The target is a GntR family transcriptional regulator, possibly a single domain of the full protein. Its binding site spans several helices, their adjoining loops and a pair of strands, and mixes polar and charged groups with small hydrophobic patches.

Target sequence: MVTFHLDKGSGVATYVQLVQQVKNALRLGLLEPGDRLPTAKEVVAELAINPNTVLKAYRELEREGLVEGKPGLGTFVQKTLGGASFAERTRLRKSLGAWVRDARESGLDQEDVEALFTSVVVDGFRGERTA

Starting 94-residue minibinder: DVVDELDDYIFDGDDDYDRSDDDYTEILSLLREGIRQASSPEELSRLAYYAYMMSDAAEASADSDGDDDLERFAREFEPARREAVRLYEALAAA

Modelled complex:
Amino acid sequence: MVTFHLDKGSGVATYVQLVQQVKNALRLGLLEPGDRLPTAKEVVAELAINPNTVLKAYRELEREGLVEGKPGLGTFVQKTLGGASFAERTRLRKSLGAWVRDARESGLDQEDVEALFTSVVVDGFRGERTA
Amino acid sequence: DVVDELDDYIFDGDDDYDRSDDDYTEILSLLREGIRQASSPEELSRLAYYAYMMSDAAEASADSDGDDDLERFAREFEPARREAVRLYEALAAA
């Protein structure tokens, strides 16, 4: 079951944050086709947000073809966004974990690690965007 | 089309808006009308899903607010959901 979190300081609308978190879970293989999304009641119990915001997020995901409402049953994942196999994602996650551990042992705190990682990701994809 | 009207009414509001009792009453009325007029499994599937979502949302609001009217709306959406599902299953089986 996917678990949502809010960043109220981000300036991003709440329903957009929910949409993005579902998409991230799909990319990471944490949600797969056939999985059920939490009900509005379940999300509100966790986040204390307006339930209509949850409905709006789920409708947006449906418009994008990522989820489908099944009558009487709820909202279900239809498609994944993940490009790599489970085995490749697992291998890459393990490699990244080793890197994070090395960074911590080298004296980087969490903010240092996040900044460095983001910089490397941006650099790694720069040529593809301009090509 | 009642299904398109419901879709707009349920989903196209601003983020974080609160539904009024009049909103709930109108949505329930449209659901009942749509279910009475529906002639396809696709329409009934959509109406069942809308009734499910509205019951879910009304229940969530009632739990946080303790509002008797919201509890009543949550209860009233459920028969609509069940009827739409029943009709959907009957048409899909044919």
């Amino acid at each position: 079951m996917v678990t949502f979190h809010l960043d109220k300081g981000s300036g991003v609308a709440t329903y957009v944050q929910l949409v993005q978190q579902v998409k991230n879970a799909l990319r990471l293989g944490l949600l797969e086709p056939g999985d059920r999304l939490p009900t509005a009641k379940e999300v509100v119990a966790e986040l204390a947000i307006n339930p209509n915001t949850v409905l709006k997020a789920y409708r947006e995901l449906e418009r994008e073809g990522l989820v489908e409402g099944k009558p009487g049953l709820g909202t279900f994942v239809q498609k994944t966004l993940g490009g790599a196999s489970f085995a490749e994602r697992t291998r890459l996650r393990k490699s990244l974990g080793a890197w994070v551990r090395d960074a911590r042992e080298s004296g980087l705190d969490q903010e240092d690690v996040e900044a460095l990682f983001t910089s490397v990701v941006v650099d790694g994809f720069r040529g593809e965007r301009t090509a | 089309d009642v299904v398109d009207e419901l879709d707009d009414y349920i989903f196209d509001g601003d983020d974080d808006y609160d539904r009024s009792d009049d909103d709930y009453t109108e949505i329930l009325s449209l659901l009942r009308e749509g279910i009475r007029q529906a002639s396809s499994p696709e329409e009934l599937s959509r109406l069942a899903y809308y009734a499910y979502m509205m019951s879910d949302a009304a229940e969530a609001s009632a739990d946080s607010d303790g509002d008797d009217d919201l509890e009543r709306f949550a209860r009233e959406f459920e028969p609509a959901r069940r009827e739409a599902v029943r009709l959907y299953e009957a048409l899909a089986a044919a």

Nothing was measured in a laboratory: all structures and outcomes were computed. Each variant was made from, and compared with, the best design so far, called the reference. Mutated residues always belong to the binder.

## Variant 1

Owing to Tyr49 to Gln, Asp56 to Ser and Ala60 to Tyr, all in helix 3, the predicted complex weakened greatly. Originally, Tyr49 hydrogen-bonded to target Thr75, Asp56 bonded to the backbone of target Ala40 and Lys41, and Ala60 fitted against target Lys41, Val44 and Pro51. A tyrosine may have crowded that last space, but no reliable binding geometry emerged.

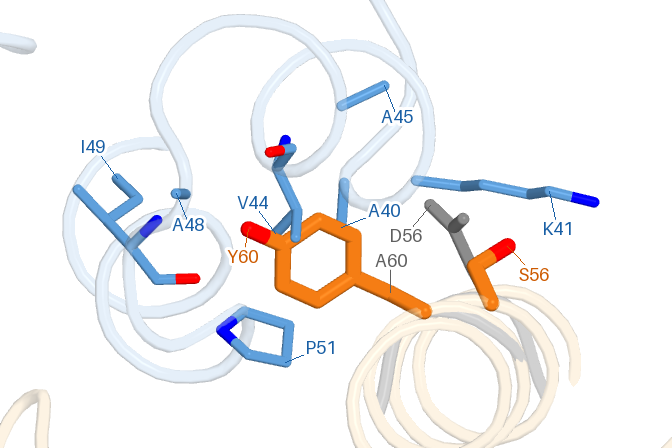
Ala60 to Tyr and Asp56 to Ser, laid onto the earlier design's pose near target Ala40, Lys41, Val44 and Pro51, with old side chains gray, new ones orange and target residues blue. These views use one predicted model apiece and draw its polar contacts as dashes; the text goes by what most predictions agree on, which may be fewer bonds.

## Variant 2

Predicted binding after Arg19 to Leu, Ala48 to Val and Asp56 to Ile was much weaker. The new side chains could not supply the hydrogen bonds from Arg19 to target Asn52 or from Asp56 to the target backbone, and valine added bulk beside target Pro71. The binder's placement was too uncertain to assign new contacts.

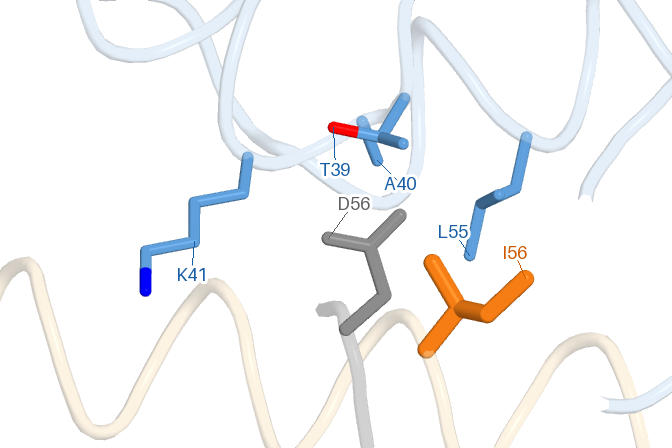
Asp56 to Ile near target Thr39, Ala40 and Lys41.

## Variant 3

When Phe11 to Trp and Asp14 to Tyr were introduced, modelled binding was sharply weakened. In helix 1, Trp11 kept the phenylalanine's contacts with target Leu55 and Arg59 and added Lys56, which the previously unengaged loop position 14 now grazed. Binder Ala60 lost target Val44, but these small changes did not explain so large a decline.

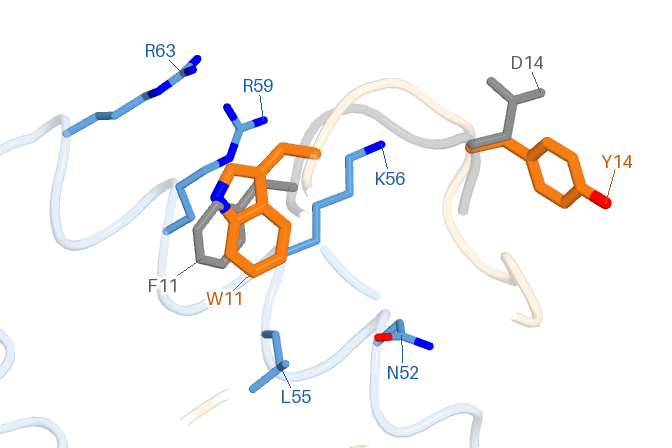
Phe11 to Trp and Asp14 to Tyr near target Leu55, Lys56 and Arg59.

## Variant 4

The predicted affinity of the variant with Glu59 to Asp and Tyr88 to Arg came out about even with the reference, which was retained. The shorter acid preserved the salt bridge to target Lys41. In helix 4, Arg88 gave up most of the tyrosine's contact with target Pro71, while binder Arg81 gained contact there.

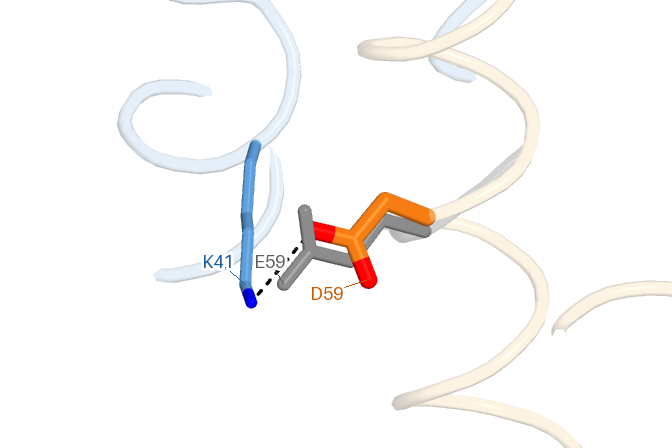
Glu59 to Asp beside target Lys41.

## Variant 5

With Asp12 to Ser and Asp56 to Ser, the binder was predicted to fall far short of the reference. Position 12 had no stable contact before or after. Ser56 still bonded to the backbone of target Ala40 and Lys41 but no longer rested against Thr39 and Ala40. Aspartate's fuller fit and negative charge probably suited these backbone amides at the start of a helix.

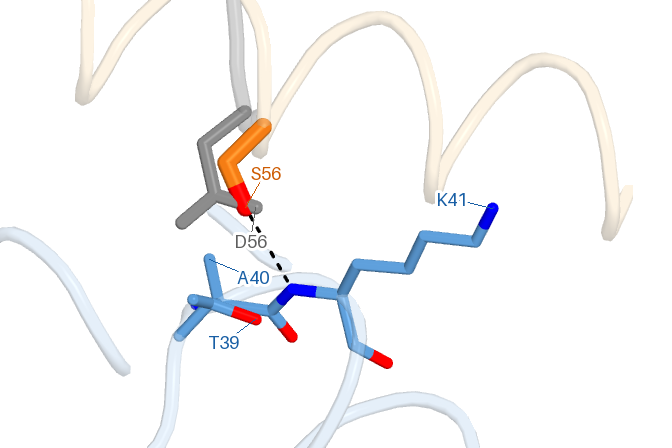
Asp56 to Ser near target Thr39, Ala40 and Lys41.

## Variant 6

Owing to the loop mutations Asp12 to Thr and Arg19 to Val, the modelled complex weakened. Thr12 remained unengaged, and Val19 touched target Asn52 without arginine's hydrogen bond. Binder Asp16 and Tyr17 also lost bonds to target Asn50, Asn52 and Thr53, suggesting a disturbed polar network.

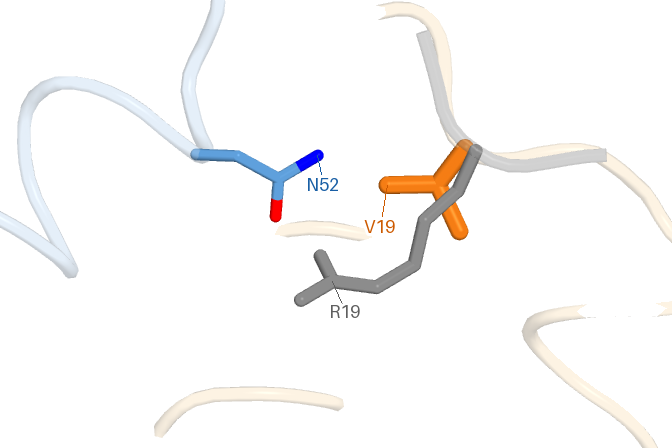
Arg19 to Val beside target Asn52.

## Variant 7

Computed binding after Phe11 to Tyr and Tyr49 to Ser was far weaker. The pair added a hydroxyl to the ring beside target Leu55 and Arg59 and removed the ring that reached target Gly69 and Thr75. No dependable pose was obtained, and the two effects could not be separated.

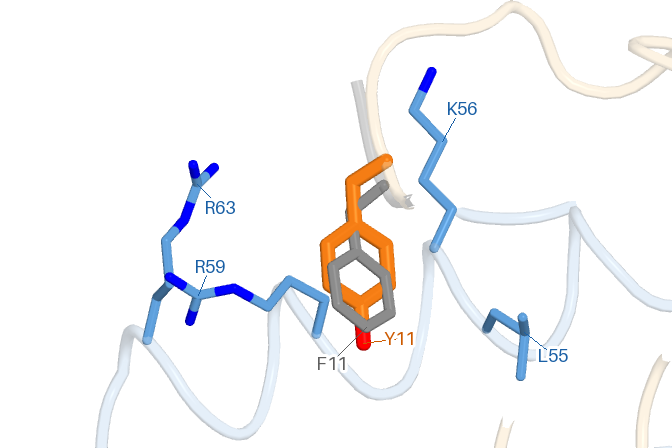
Phe11 to Tyr near target Leu55 and Arg59.

## Variant 8

When Asp15 to Glu and Ser64 to Met were introduced, predicted binding improved, and this variant became the reference. Like aspartate, Glu15 bonded to target Thr53 and the Thr14 backbone, but its longer side chain also reached the Tyr15 backbone and lay against Thr14 and Tyr15. In helix 3, Met64 made a hydrophobic contact with target Ala48, where serine had made none. Either mutation could have contributed.

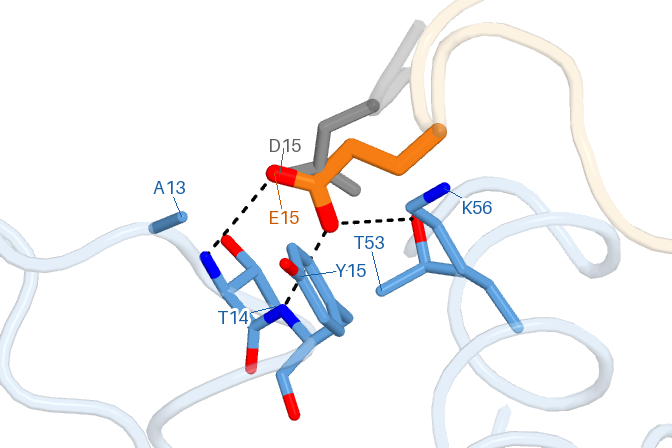
Asp15 to Glu near target Thr14, Tyr15 and Thr53.

## Variant 9

The expected affinity of the variant with Asp18 to His, Ala57 to Phe and Arg81 to Phe came out far behind the reference. The original residues had contacted target Asn50, Leu55 and Gly72, respectively. A large ring at the closely fitted position 57 may have been obstructive, but the pose was too uncertain to tell.

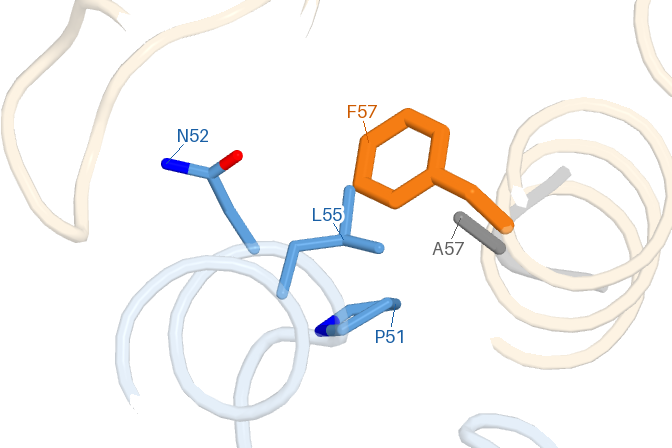
Ala57 to Phe near target Pro51, Asn52 and Leu55.

## Variant 10

With Gly13 to Glu, Glu15 to Leu and Met64 to Phe, the binder greatly underperformed the reference in the prediction. Position 13 kept its backbone bond to target Lys56. Leu15 lay against Lys56, abandoning the glutamate's hydrogen bonds, and Phe64 lost target Ala48. Both gains of variant 8 were thus undone.

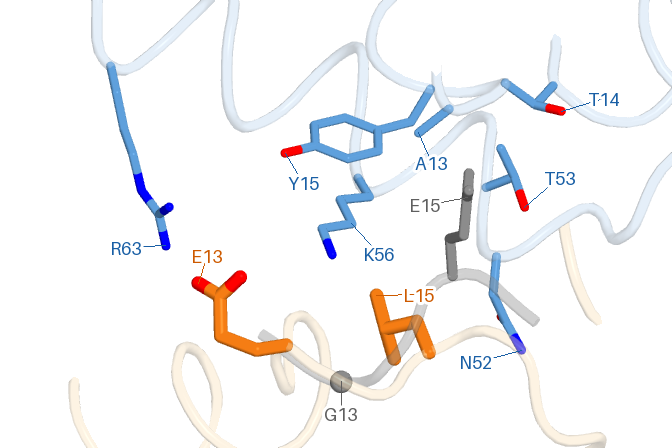
Glu15 to Leu and Gly13 to Glu near target Thr14, Tyr15, Thr53 and Lys56.

## Variant 11

Owing to Arg46 to Ala, Tyr49 to Phe and Met54 to Gly, the predicted complex weakened greatly. Ala46 ended a close like-charge approach to target Arg59 but forfeited the salt bridge to Glu62. Phe49 touched more target residues, including Tyr58, yet lacked the hydroxyl that had bonded to Thr75. Gly54 lost a marginal contact with target Leu55 and may have loosened helix 3.

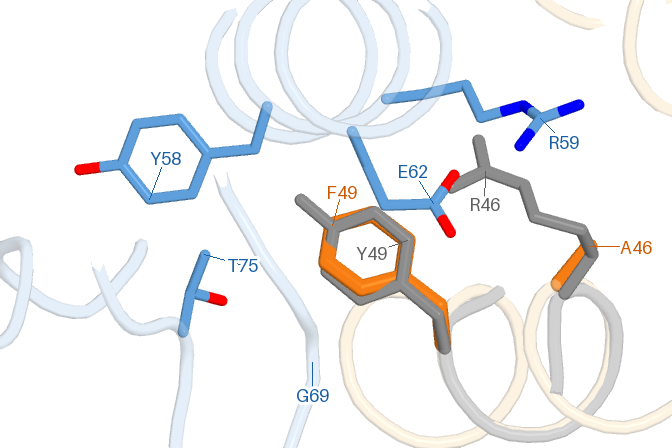
Tyr49 to Phe and Arg46 to Ala near target Arg59, Glu62 and Thr75, with the old binder laid onto the new pose.

## Variant 12

Modelled binding after Arg19 to His and Ala57 to Phe was weaker. His19 only brushed target Asn52, losing the hydrogen bond. Phe57 extended alanine's contact with target Leu55 to Pro51 and Asn52, but binder Gly13 and Glu15 lost bonds to target Lys56 and Thr14. The ring may have displaced the loop.

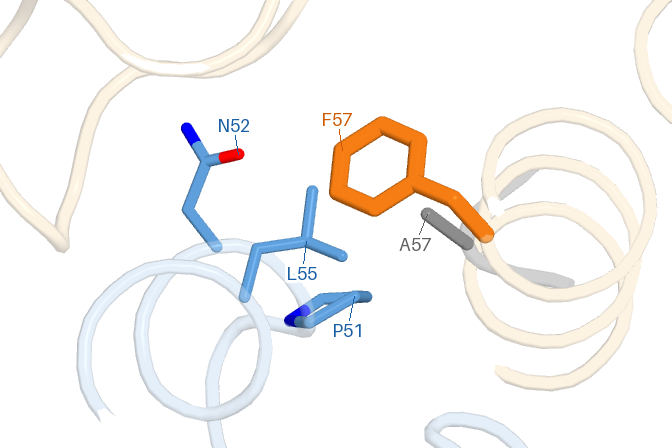
Ala57 to Phe against target Pro51, Asn52 and Leu55.

## Variant 13

When Tyr17 to Phe, Glu59 to Trp and Arg81 to Asp were introduced, predicted binding was essentially unchanged, and the reference was kept. Phe17 retained the bonds to target Asn50 and Asn52, which used the binder's backbone. Trp59 lost the salt bridge to target Lys41, and Asp81 scarcely reached target Gly72, suggesting that both contacts were dispensable.

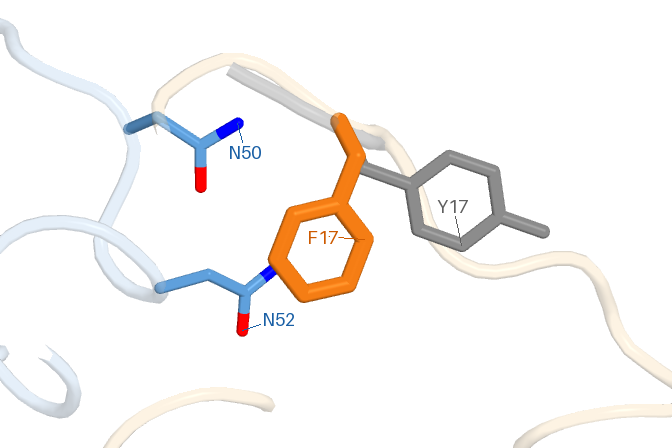
Tyr17 to Phe near target Asn50 and Asn52.

## Variant 14

The computed affinity of the variant with Glu15 to Met and Ala48 to Val came out far behind the reference. Val48 stayed against target Pro71. Met15 touched target Asn52, Thr53 and Lys56 but made none of the glutamate's hydrogen bonds. As with leucine, nonpolar contact appeared a poor substitute.

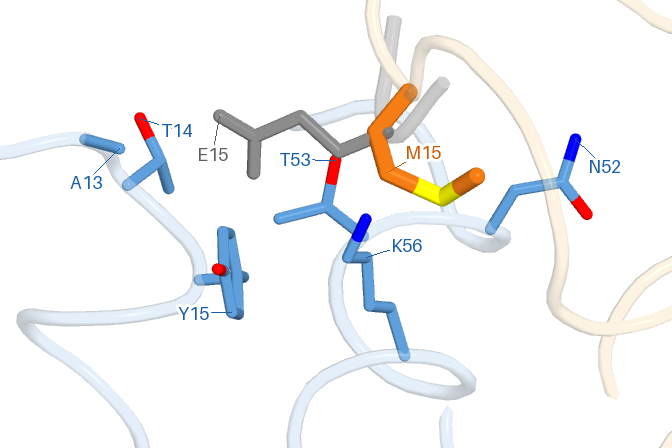
Glu15 to Met near target Asn52, Thr53 and Lys56.

## Variant 15

With Gly13 to Asn, Glu15 to Ser and Ala48 to Glu, the binder was predicted to underperform the reference. Asn13 kept its backbone bond to target Lys56, and Glu48 gained a bond to the target's Gly72 backbone. Ser15 retained contact with target Tyr15 and Thr53 but was apparently too short to reproduce the glutamate's side-chain bonds.

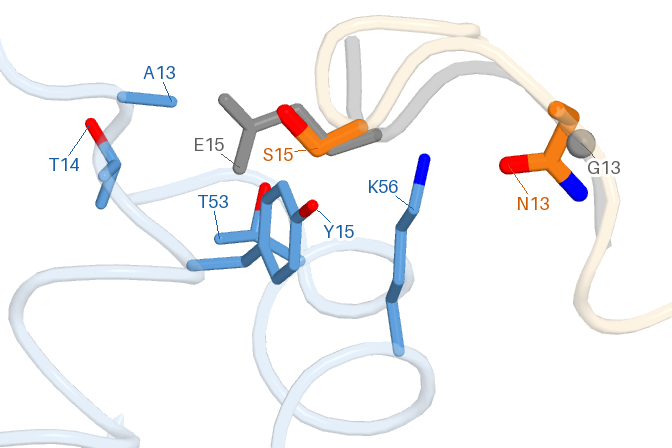
Glu15 to Ser and Gly13 to Asn near target Tyr15, Thr53 and Lys56.

## Variant 16

Owing to Arg19 to Leu and Ser61 to Tyr, the modelled complex weakened. In helix 3, Tyr61 bonded to target Asn50 and rested on Pro51, which serine had only grazed. However, Leu19 could not hydrogen-bond to target Asn52, and binder Tyr17 lost its backbone bond to Asn50, possibly outweighing the gains.

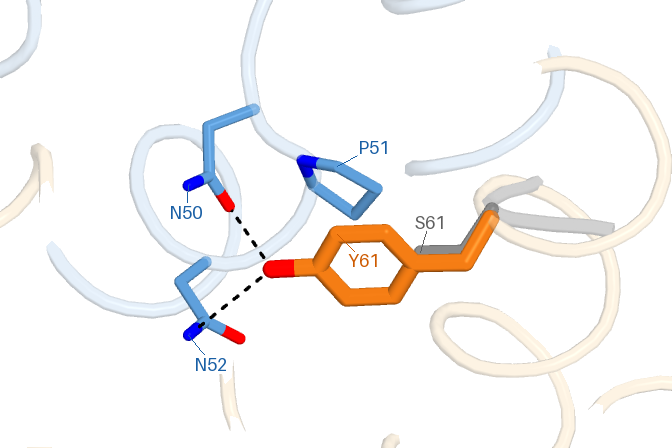
Ser61 to Tyr near target Asn50 and Pro51.

## Variant 17

Predicted binding after Asp18 to Ser, Ser20 to Thr and Tyr50 to Gln was stronger, making this the new reference. Ser18 lost the hydrogen bond to target Asn50, and positions 20 and 50 had no stable target contact before or after. Binder Asp14 gained a backbone bond to target Asn52, while Gly13 and Glu15 lost bonds to target Lys56 and Thr14. The loop may have settled differently, but the contacts did not explain the improvement.

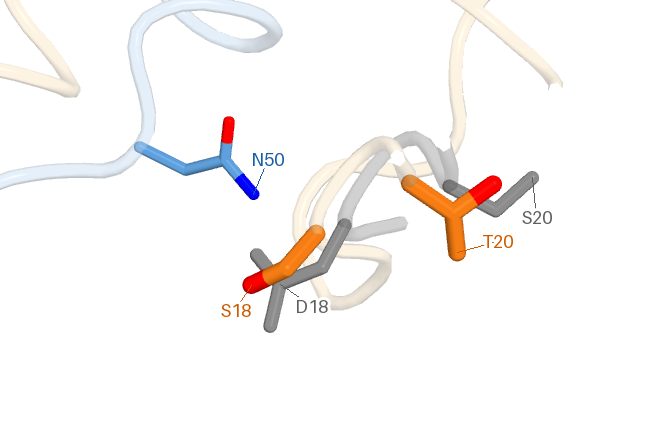
Asp18 to Ser and Ser20 to Thr near target Asn50.

## Resulting design and interface preferences

Variant 17 was the best design overall, with a confidently modelled interface and predicted binding far stronger than at the start. It carried Asp15 to Glu, Asp18 to Ser, Ser20 to Thr, Tyr50 to Gln and Ser64 to Met.

Final sequence: DVVDELDDYIFDGDEDYSRTDDDYTEILSLLREGIRQASSPEELSRLAYQAYMMSDAAEASADMDGDDDLERFAREFEPARREAVRLYEALAAA

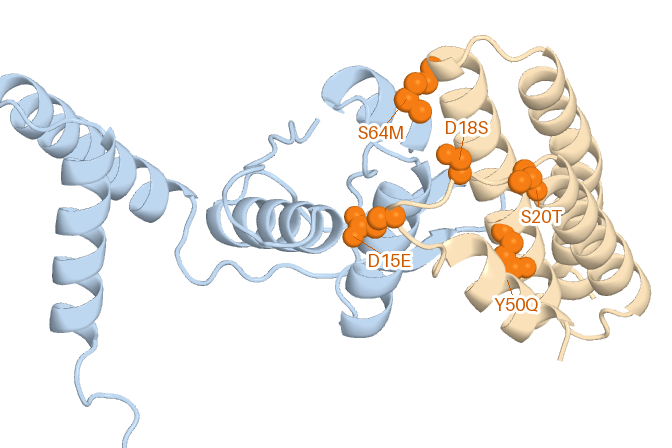
The whole final complex, with the target pale blue, the binder pale orange and side chains that differ from the start as orange spheres.

Because mutations were always combined, preferences at single positions remained inferences. In the binder's loop, the predictions favored Glu15, bonding to target Thr53 and the Tyr15 backbone, and Arg19, bonding to target Asn52. In helix 3, they favored Asp56 against the backbone of target Ala40 and Lys41, Tyr49 with its hydroxyl at target Thr75, and a flexible hydrophobic Met64 beside target Val44 and Ala48. In helix 1, they favored Phe11 against target Leu55 and Arg59. Binder positions 17, 59, 81 and 88 tolerated at least some substitution.

The predictions disfavored variants that enlarged the binder's alanines at 48, 57 and 60, removed its Arg46 salt bridge to target Glu62, or exchanged the hydrogen bonds of Glu15, Arg19, Tyr49 or Asp56 for nonpolar contact.